# Point mutants of a nanobody against a bacterial GIY-YIG domain-containing protein

The target was a GIY-YIG domain-containing protein from bacteria.

Target sequence: MARRPHYHVYVIELSKDVLLEPRFRKSNPDYVEGQPCVYVGMTGLDPDVRFDKHKAGIQANRYVTKYGLRLLPDLYEGFNPMRYEDAQAREVEIGIDLRSAGFGVWQA

Starting nanobody, numbered sequentially along the chain: QLQLVESGGGLVQAGGSMRLSCAASGTVNILGTGWHRQAPGKQRELVAKIIGSFTTYDDSVKGRFTISRDNTKNTVYLQMNSLKVEDTAVYYCAAREFRSRGRTYWGQGTQVTVSS

This is the structural model for those sequences.
């Protein structure tokens, strides 16, 4: 039998100290001062588990390890779960949408 | 498509309180919801918006108005306290579609009149 869709997109709030990173600033030329900064990712794990791994430095994004504050389920929960290819596409779309709202976004 | 139904407007005395509701129905994923207002002879202006758990307020209402969301009812509220005559306007709910070229959907508006 085919397995159920189990891939997840997720969004993590980053401390605004991430704005001190030149590469983050370069990736967000339309950032609106005062708006949130976030990381957008995809995983085959529960997002809570993936966030814990990021904070522990395990297969982690360095901005999430250093600046990650908490998951923001209101921005992603309604999309999950998905097939792998759908989660890949959704991850990209979330980044585009949040940047268009003036957020600072990092995606790896 | 997305439909927005506003309720809660009316007449209120200066210094009073009022709560507006914006109920959303449809299958469209929503990036954010906001309240705008338009006073006679003025341009429509943003009052408050909520995206996820993040709120933004116009300076003229900060500390007096609170935007909130009830995900179980798909409803966004605007609690308006310490109302002033200057708050008199038609209040519009607006919701932005959560997609790369998402549209903004508008309610029909509800009148708020603050009497002295």
């Amino acid at each position: 039998m085919a397995r159920r869709p189990h891939y997840h997109v997720y969004v993590i709030e980053l401390s605004k100290d991430v704005l001190l990173e030149p590469r983050f600033r370069k990736s967000n030329p339309d950032y609106v001062e005062g708006q949130p900064c976030v990381y957008v990712g995809m995983t085959g794990l529960d997002p809570d588990v993936r966030f814990d791994k990021h904070k522990a430095g395990i297969q982690a994004n360095r901005y999430v390890t250093k600046y990650g504050l908490r998951l923001l389920p209101d921005l992603y929960e309604g999309f999950n779960p998905m097939r792998y290819e759908d989660a890949q596409a959704r991850e990209v779309e979330i980044g585009i949408d949040l940047r268009s709202a003036g957020f600072g976004v990092w995606q790896a | 498509q997305l439909q927005l139904v506003e309720s809660g407007g009316g007449l209120v005395q200066a210094g009073g309180s009022m709560r507006l509701s914006c109920a959303a129905s449809g299958t469209v994923n929503i990036l954010g919801t906001g309240w705008h207002r338009q006073a006679p002879g003025k341009q429509r202006e943003l009052v408050a918006k909520i995206i996820g758990s993040f709120t933004t307020y116009d300076d003229s209402v900060k500390g007096r108005f609170t935007i909130s969301r009830d995900n179980t009812k798909n409803t966004v509220y605007l609690q308006m306290n310490s109302l002033k005559v200057e708050d008199t306007a038609v209040y519009y709910c607006a919701a932005r579609e959560f997609r790369s070229r998402g549209r903004t959907y508008w309610g029909q508006g509800t009148q708020v009149t603050v009497s002295s």

All structures and binding outcomes described here were computed, and none was measured.

## Glycine 52 to tyrosine

With glycine 52 changed to tyrosine, predicted binding weakened relative to the starting nanobody, which remained the working design. Gly52, in the binder's CDR2 loop, only grazed target Asp74 and Leu75, and the mutant could not be placed reliably on the target. A large aromatic ring may have needed more room than this site offered.

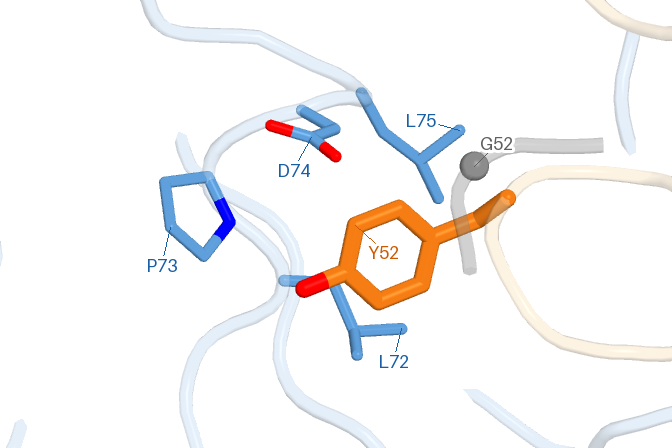
Glycine 52 to tyrosine near target Asp74 and Leu75, with the old residue in gray, the new side chain in orange and target residues in blue. Only one of the repeated predictions is pictured each time, with dashes for its possible hydrogen bonds; the discussion ignores those that don't recur across predictions.

## Phenylalanine 54 to lysine

The phenylalanine 54 to lysine mutant's predicted affinity for the target decreased. In the working design, CDR2 residue Phe54 rested against target Glu13, Pro36, Leu72 and Phe103; the mutant gave no dependable binding geometry. Lysine could in principle pair with the glutamate, but its charged, flexible side chain was probably a poor substitute for a ring on this largely nonpolar patch.

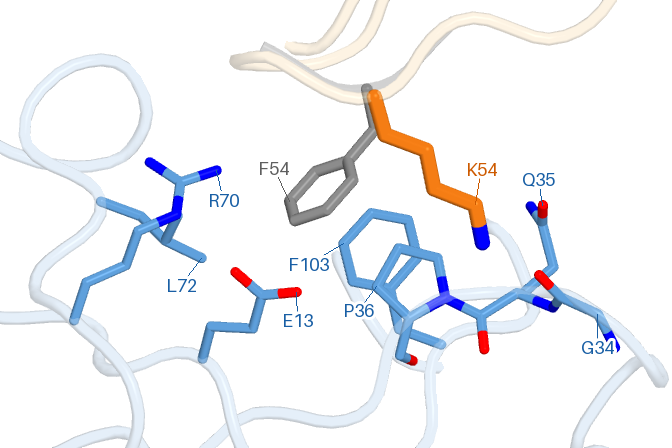
Phenylalanine 54 to lysine, overlaid on the working design's pose, with target Glu13, Pro36, Leu72 and Phe103.

## Phenylalanine 54 to leucine

When phenylalanine 54 was mutated to leucine, modelled binding went down. Leucine preserved the hydrophobic character that suited target Pro36, Leu72 and Phe103, yet the arrangement of the complex became uncertain. This suggested that the patch also required the size or flat aromatic face of phenylalanine.

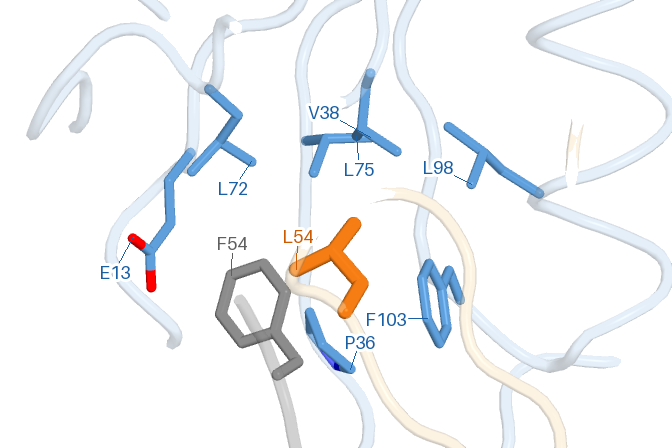
Phenylalanine 54 to leucine among target Pro36, Leu72, Leu75 and Phe103.

## Phenylalanine 54 to asparagine

Mutation of phenylalanine 54 to asparagine was expected to weaken the complex. A short polar amide replaced the ring that had covered target Pro36, Leu72 and Phe103, and no reliable bound structure emerged. Asparagine would cover less of that surface and is costly to bury without hydrogen-bond partners, which may explain the loss.

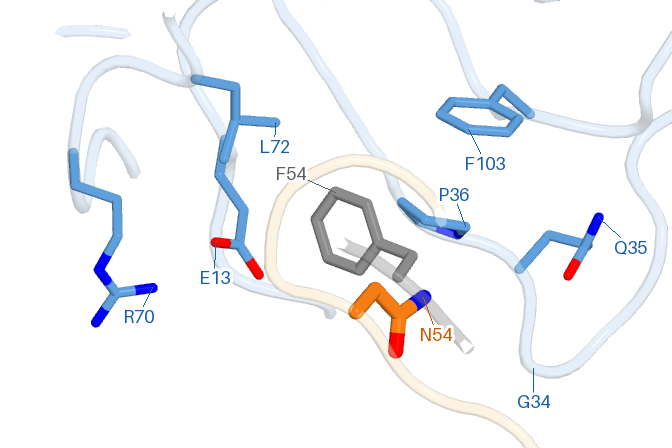
Phenylalanine 54 to asparagine beside target Glu13, Pro36, Leu72 and Phe103.

## Isoleucine 51 to valine

Predicted affinity after mutation of isoleucine 51 to valine stood below that of the working design. Ile51, in CDR2, lay against target Phe103, sharing that residue with binder Phe54. Valine is one methylene group smaller and may have fallen short of the ring, although the mutant's placement was too uncertain to confirm this.

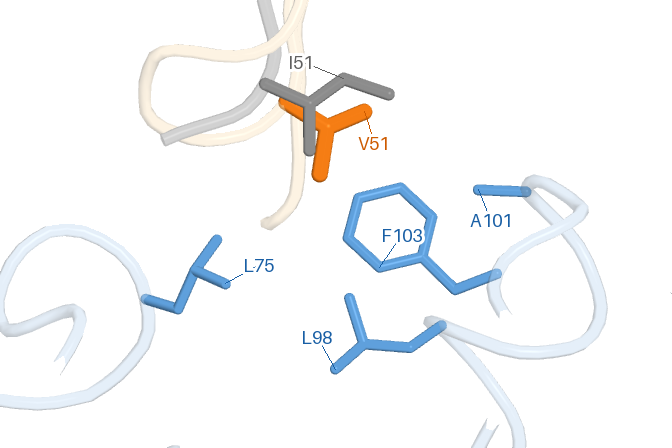
Isoleucine 51 to valine with target Leu75, Leu98, Ala101 and Phe103.

## Glycine 52 to methionine

With glycine 52 changed to methionine, computed binding weakened. The glycine had made only glancing contact with target Asp74 and Leu75, and the methionine's contacts could not be assigned with confidence. Since this flexible side chain fared poorly, as the rigid tyrosine had, size seemed the likelier obstacle than shape.

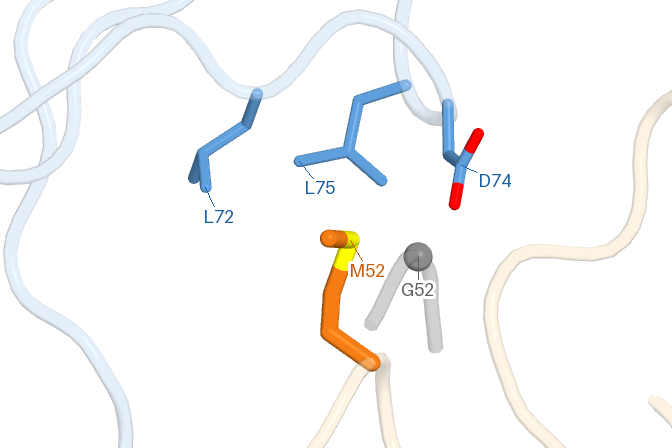
Glycine 52 to methionine next to target Leu72, Asp74 and Leu75.

## Leucine 31 to aspartate

The leucine 31 to aspartate mutant's modelled affinity decreased. Leu31, in the binder's CDR1, had lightly brushed target Asp97 and Leu98, and the mutant had no well-defined position on the target. So slight a contact did not by itself explain the result, but a new carboxylate near target Asp97 could have been repelled.

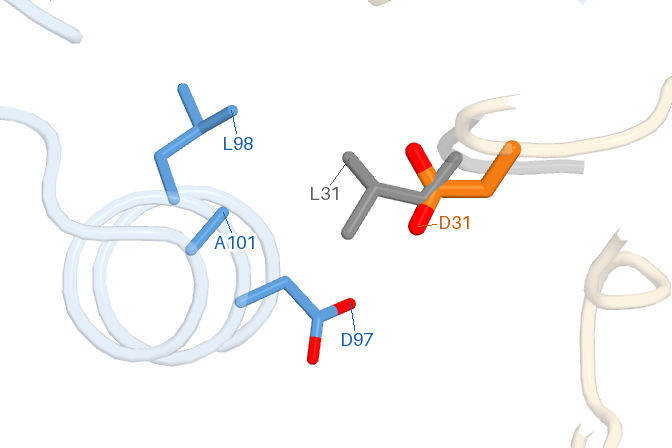
Leucine 31 to aspartate, superposed on the working design's pose, with target Asp97, Leu98 and Ala101.

## Phenylalanine 98 to alanine

When phenylalanine 98 was mutated to alanine, predicted binding went down. Phe98, in CDR3, nestled against target Phe79, Ile94 and Asp97 on a helical surface. The mutant yielded no trustworthy complex, plausibly because a methyl group left most of that nonpolar packing unfilled.

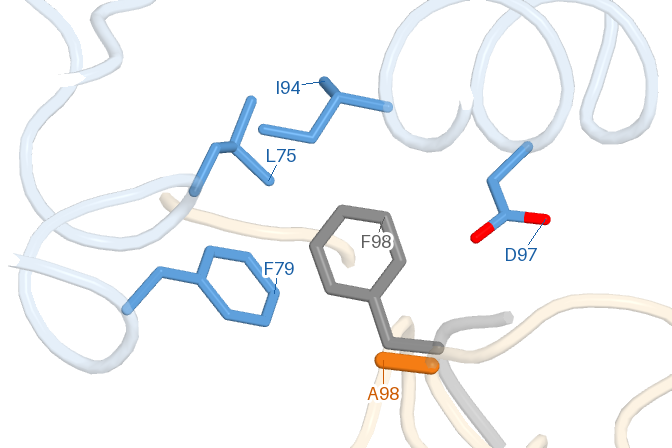
Phenylalanine 98 to alanine, overlaid on the working design's pose, with target Leu75, Phe79, Ile94 and Asp97.

## Arginine 96 to tyrosine

Mutation of arginine 96 to tyrosine was expected to leave the strength of the complex about unchanged. Arg96, in CDR3, had hydrogen-bonded to target Ser100, whereas tyrosine made no persistent contact. Elsewhere, binder Thr56 gained a hydrogen bond to target Gln35, and binder Asn71 lost its bond to target Asp74. These changes may have offset one another, or the bonds may have contributed little. The mutation was not carried forward.

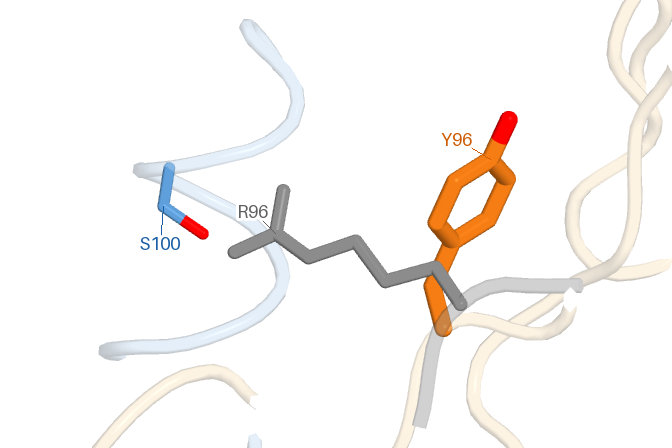
Arginine 96 to tyrosine near the target's Ser100.

## Serine 100 to lysine

Computed affinity after mutation of the binder's serine 100 to lysine stood below that of the working design. This CDR3 serine had formed backbone hydrogen bonds with target Glu93 and Asp97. Although those acidic neighbours might seem to suit lysine, the mutant could not be positioned with confidence. The longer side chain may have disturbed the loop's close approach.

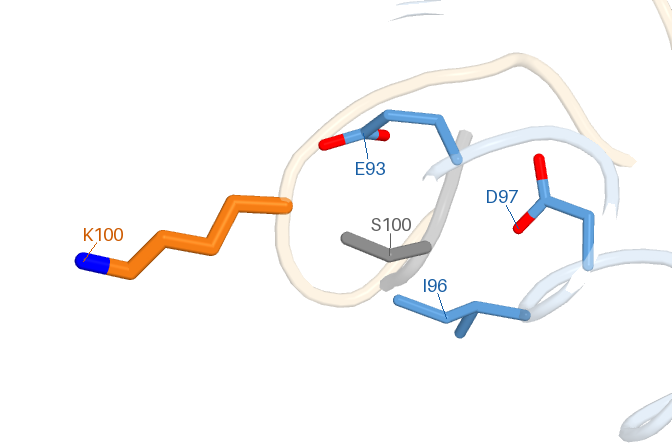
Serine 100 to lysine, superposed on the working design's pose, with target Glu93, Ile96 and Asp97.

## Glycine 52 to alanine

With glycine 52 changed to alanine, predicted binding improved. Where glycine had only skimmed target Asp74 and Leu75, the new methyl group packed against Leu75, and binder Arg96 also gained a salt bridge to target Asp97. Alanine appeared to fill a small gap that could not accommodate tyrosine or methionine. This mutant became the working design.

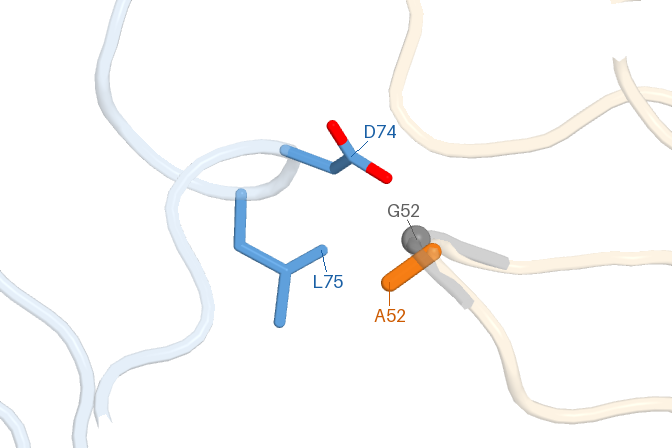
Glycine 52 to alanine beside target Asp74 and Leu75.

## Phenylalanine 98 to leucine

The phenylalanine 98 to leucine mutant's predicted affinity decreased sharply. In the working design, binder Phe98 now contacted target Leu75 as well as Phe79, Ile94 and Asp97; with leucine, no convincing binding mode was found. As at binder position 54, a smaller aliphatic side chain seemed unable to reproduce the ring's broad packing.

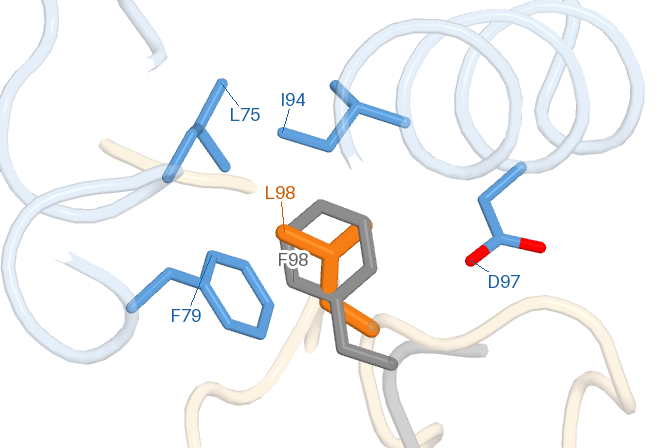
Phenylalanine 98 to leucine among target Leu75, Phe79, Ile94 and Asp97.

## Alanine 52 to asparagine

When alanine 52 was mutated to asparagine, modelled binding went down steeply. The methyl group that had rested on target Leu75 gave way to a larger, polar side chain, and the binder's orientation became unclear. The result was consistent with a tight, nonpolar site, and Ala52 was kept.

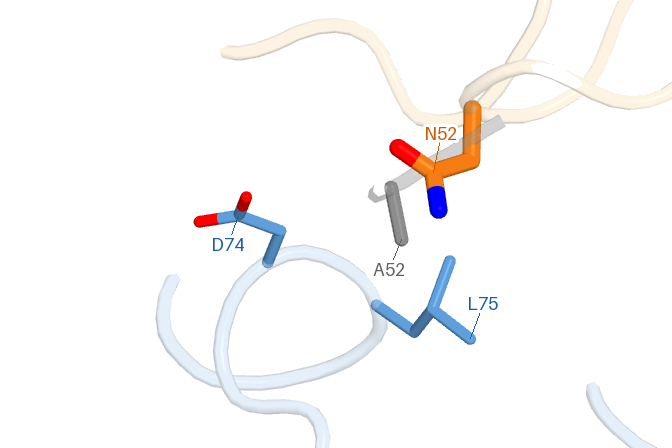
Alanine 52 to asparagine next to target Asp74 and Leu75.

## Serine 53 to aspartate

Mutation of serine 53 to aspartate was expected to strengthen the complex greatly. Ser53, in CDR2, had no lasting contact with the target, whereas aspartate formed a salt bridge with target Arg70, a strand residue. The gain probably came from adding a charge pair at an unused position while preserving the packing of binder Ala52 and Phe54 on either side. The working design now carried Ala52 and Asp53.

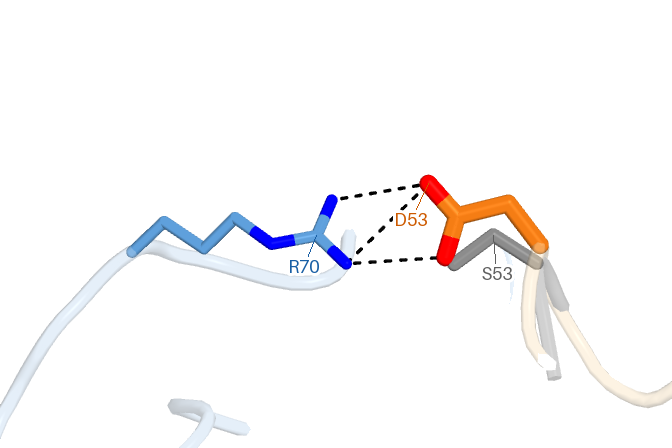
Serine 53 to aspartate with target Arg70.

## Phenylalanine 54 to aspartate

Predicted affinity after mutation of phenylalanine 54 to aspartate stood far below that of the working design. The ring that had packed against target Glu13, Pro36, Leu72 and Phe103 was removed, and the complex could no longer be modelled reliably. Aspartate had suited the adjacent position, but here it probably sacrificed nonpolar packing and brought a like charge near target Glu13.

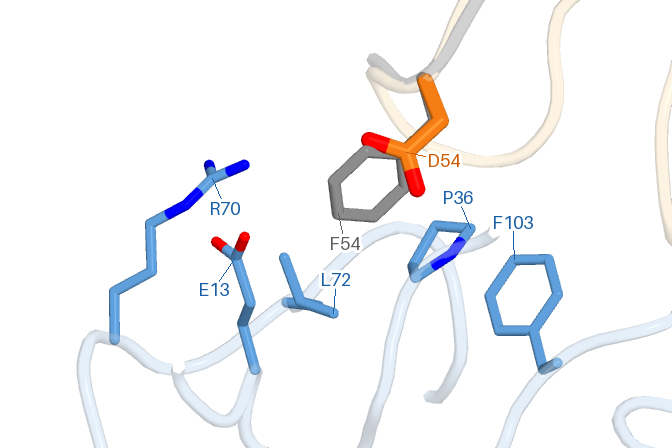
Phenylalanine 54 to aspartate, overlaid on the working design's pose, with target Glu13, Pro36, Arg70, Leu72 and Phe103.

## Phenylalanine 98 to serine

The phenylalanine 98 to serine mutant's computed affinity decreased greatly. The ring's packing against target Leu75, Phe79, Ile94 and Asp97 was reduced to marginal contact with Phe79, Arg90 and Asp97. Binder Asn71 also lost its hydrogen bond to target Asp74, and binder Ser100 its backbone bond to target Asp97. These wider losses suggested that Phe98 helped to seat other parts of the interface.

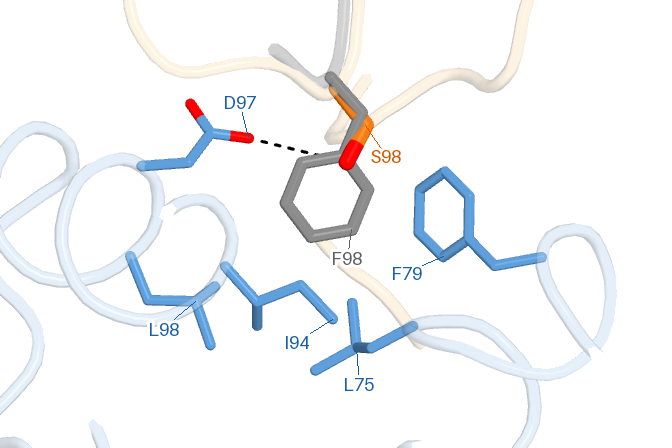
Phenylalanine 98 to serine with target Leu75, Phe79, Ile94 and Asp97.

## Arginine 99 to glycine

When arginine 99 was mutated to glycine, predicted binding went up. This CDR3 position kept its backbone hydrogen bond to target Asp97, which did not require the arginine side chain. Binder Asn29 gained packing against target Gly78, while hydrogen bonds from binder Arg96 to target Ser100 and from binder Ser100 to target Asp97 were lost. The contacts did not clearly explain the improvement, though glycine may have let the loop settle with less strain. The mutation was retained.

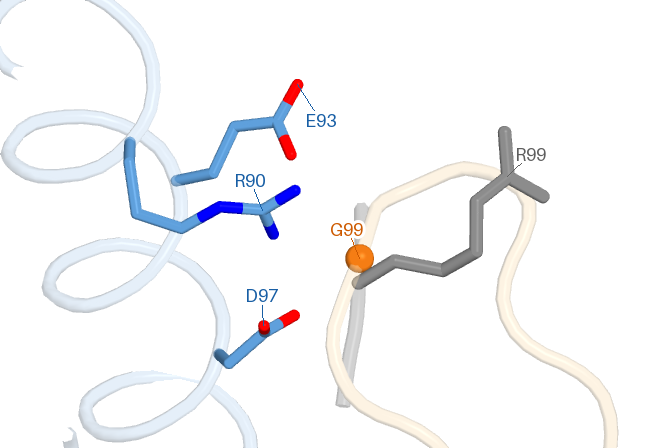
Arginine 99 to glycine near target Arg90, Glu93 and Asp97.

## The final design and the target's preferences

The best design combined glycine 52 to alanine, serine 53 to aspartate and arginine 99 to glycine. It was predicted to bind far better than the starting nanobody, and its interface was modelled with confidence.

Final nanobody: QLQLVESGGGLVQAGGSMRLSCAASGTVNILGTGWHRQAPGKQRELVAKIIADFTTYDDSVKGRFTISRDNTKNTVYLQMNSLKVEDTAVYYCAAREFGSRGRTYWGQGTQVTVSS

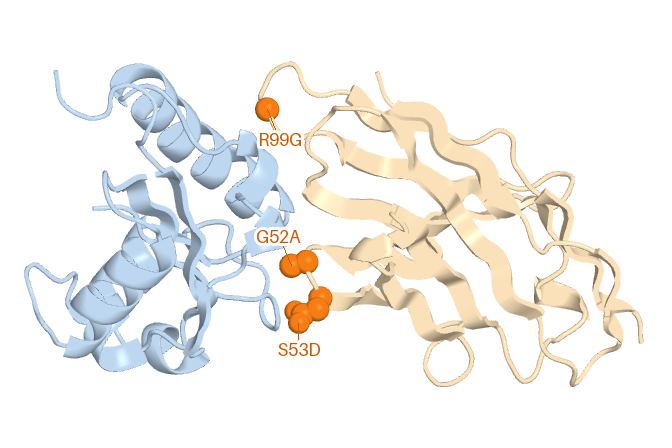
The whole final complex, with the target in pale blue, the binder in pale orange and the side chains that differ from the start as orange spheres.

The predictions favored a binder built around two aromatic anchors: Phe54 against target Glu13, Pro36, Leu72 and Phe103, and Phe98 against target Leu75, Phe79 and Asp97. In CDR2, they also favored isoleucine at position 51 against target Phe103, a side chain as small as alanine at 52 against target Leu75, and an acidic residue at 53 opposite target Arg70. In CDR3, position 99 bonded through its backbone, and glycine was preferred to arginine.

Other contacts were not tested by mutation. Binder Asn29 lay against target Gly78 and Phe79, and the framework residues Arg69 and Asn71 engaged target Asp74 through a salt bridge and a hydrogen bond, respectively.

The predictions disfavored every replacement tried for either phenylalanine, even leucine. They also weighed against shortening binder Ile51, going beyond alanine in size at position 52, and placing aspartate at 31 or lysine at 100. New charge was favored where it met an opposite charge on the target without replacing an existing contact.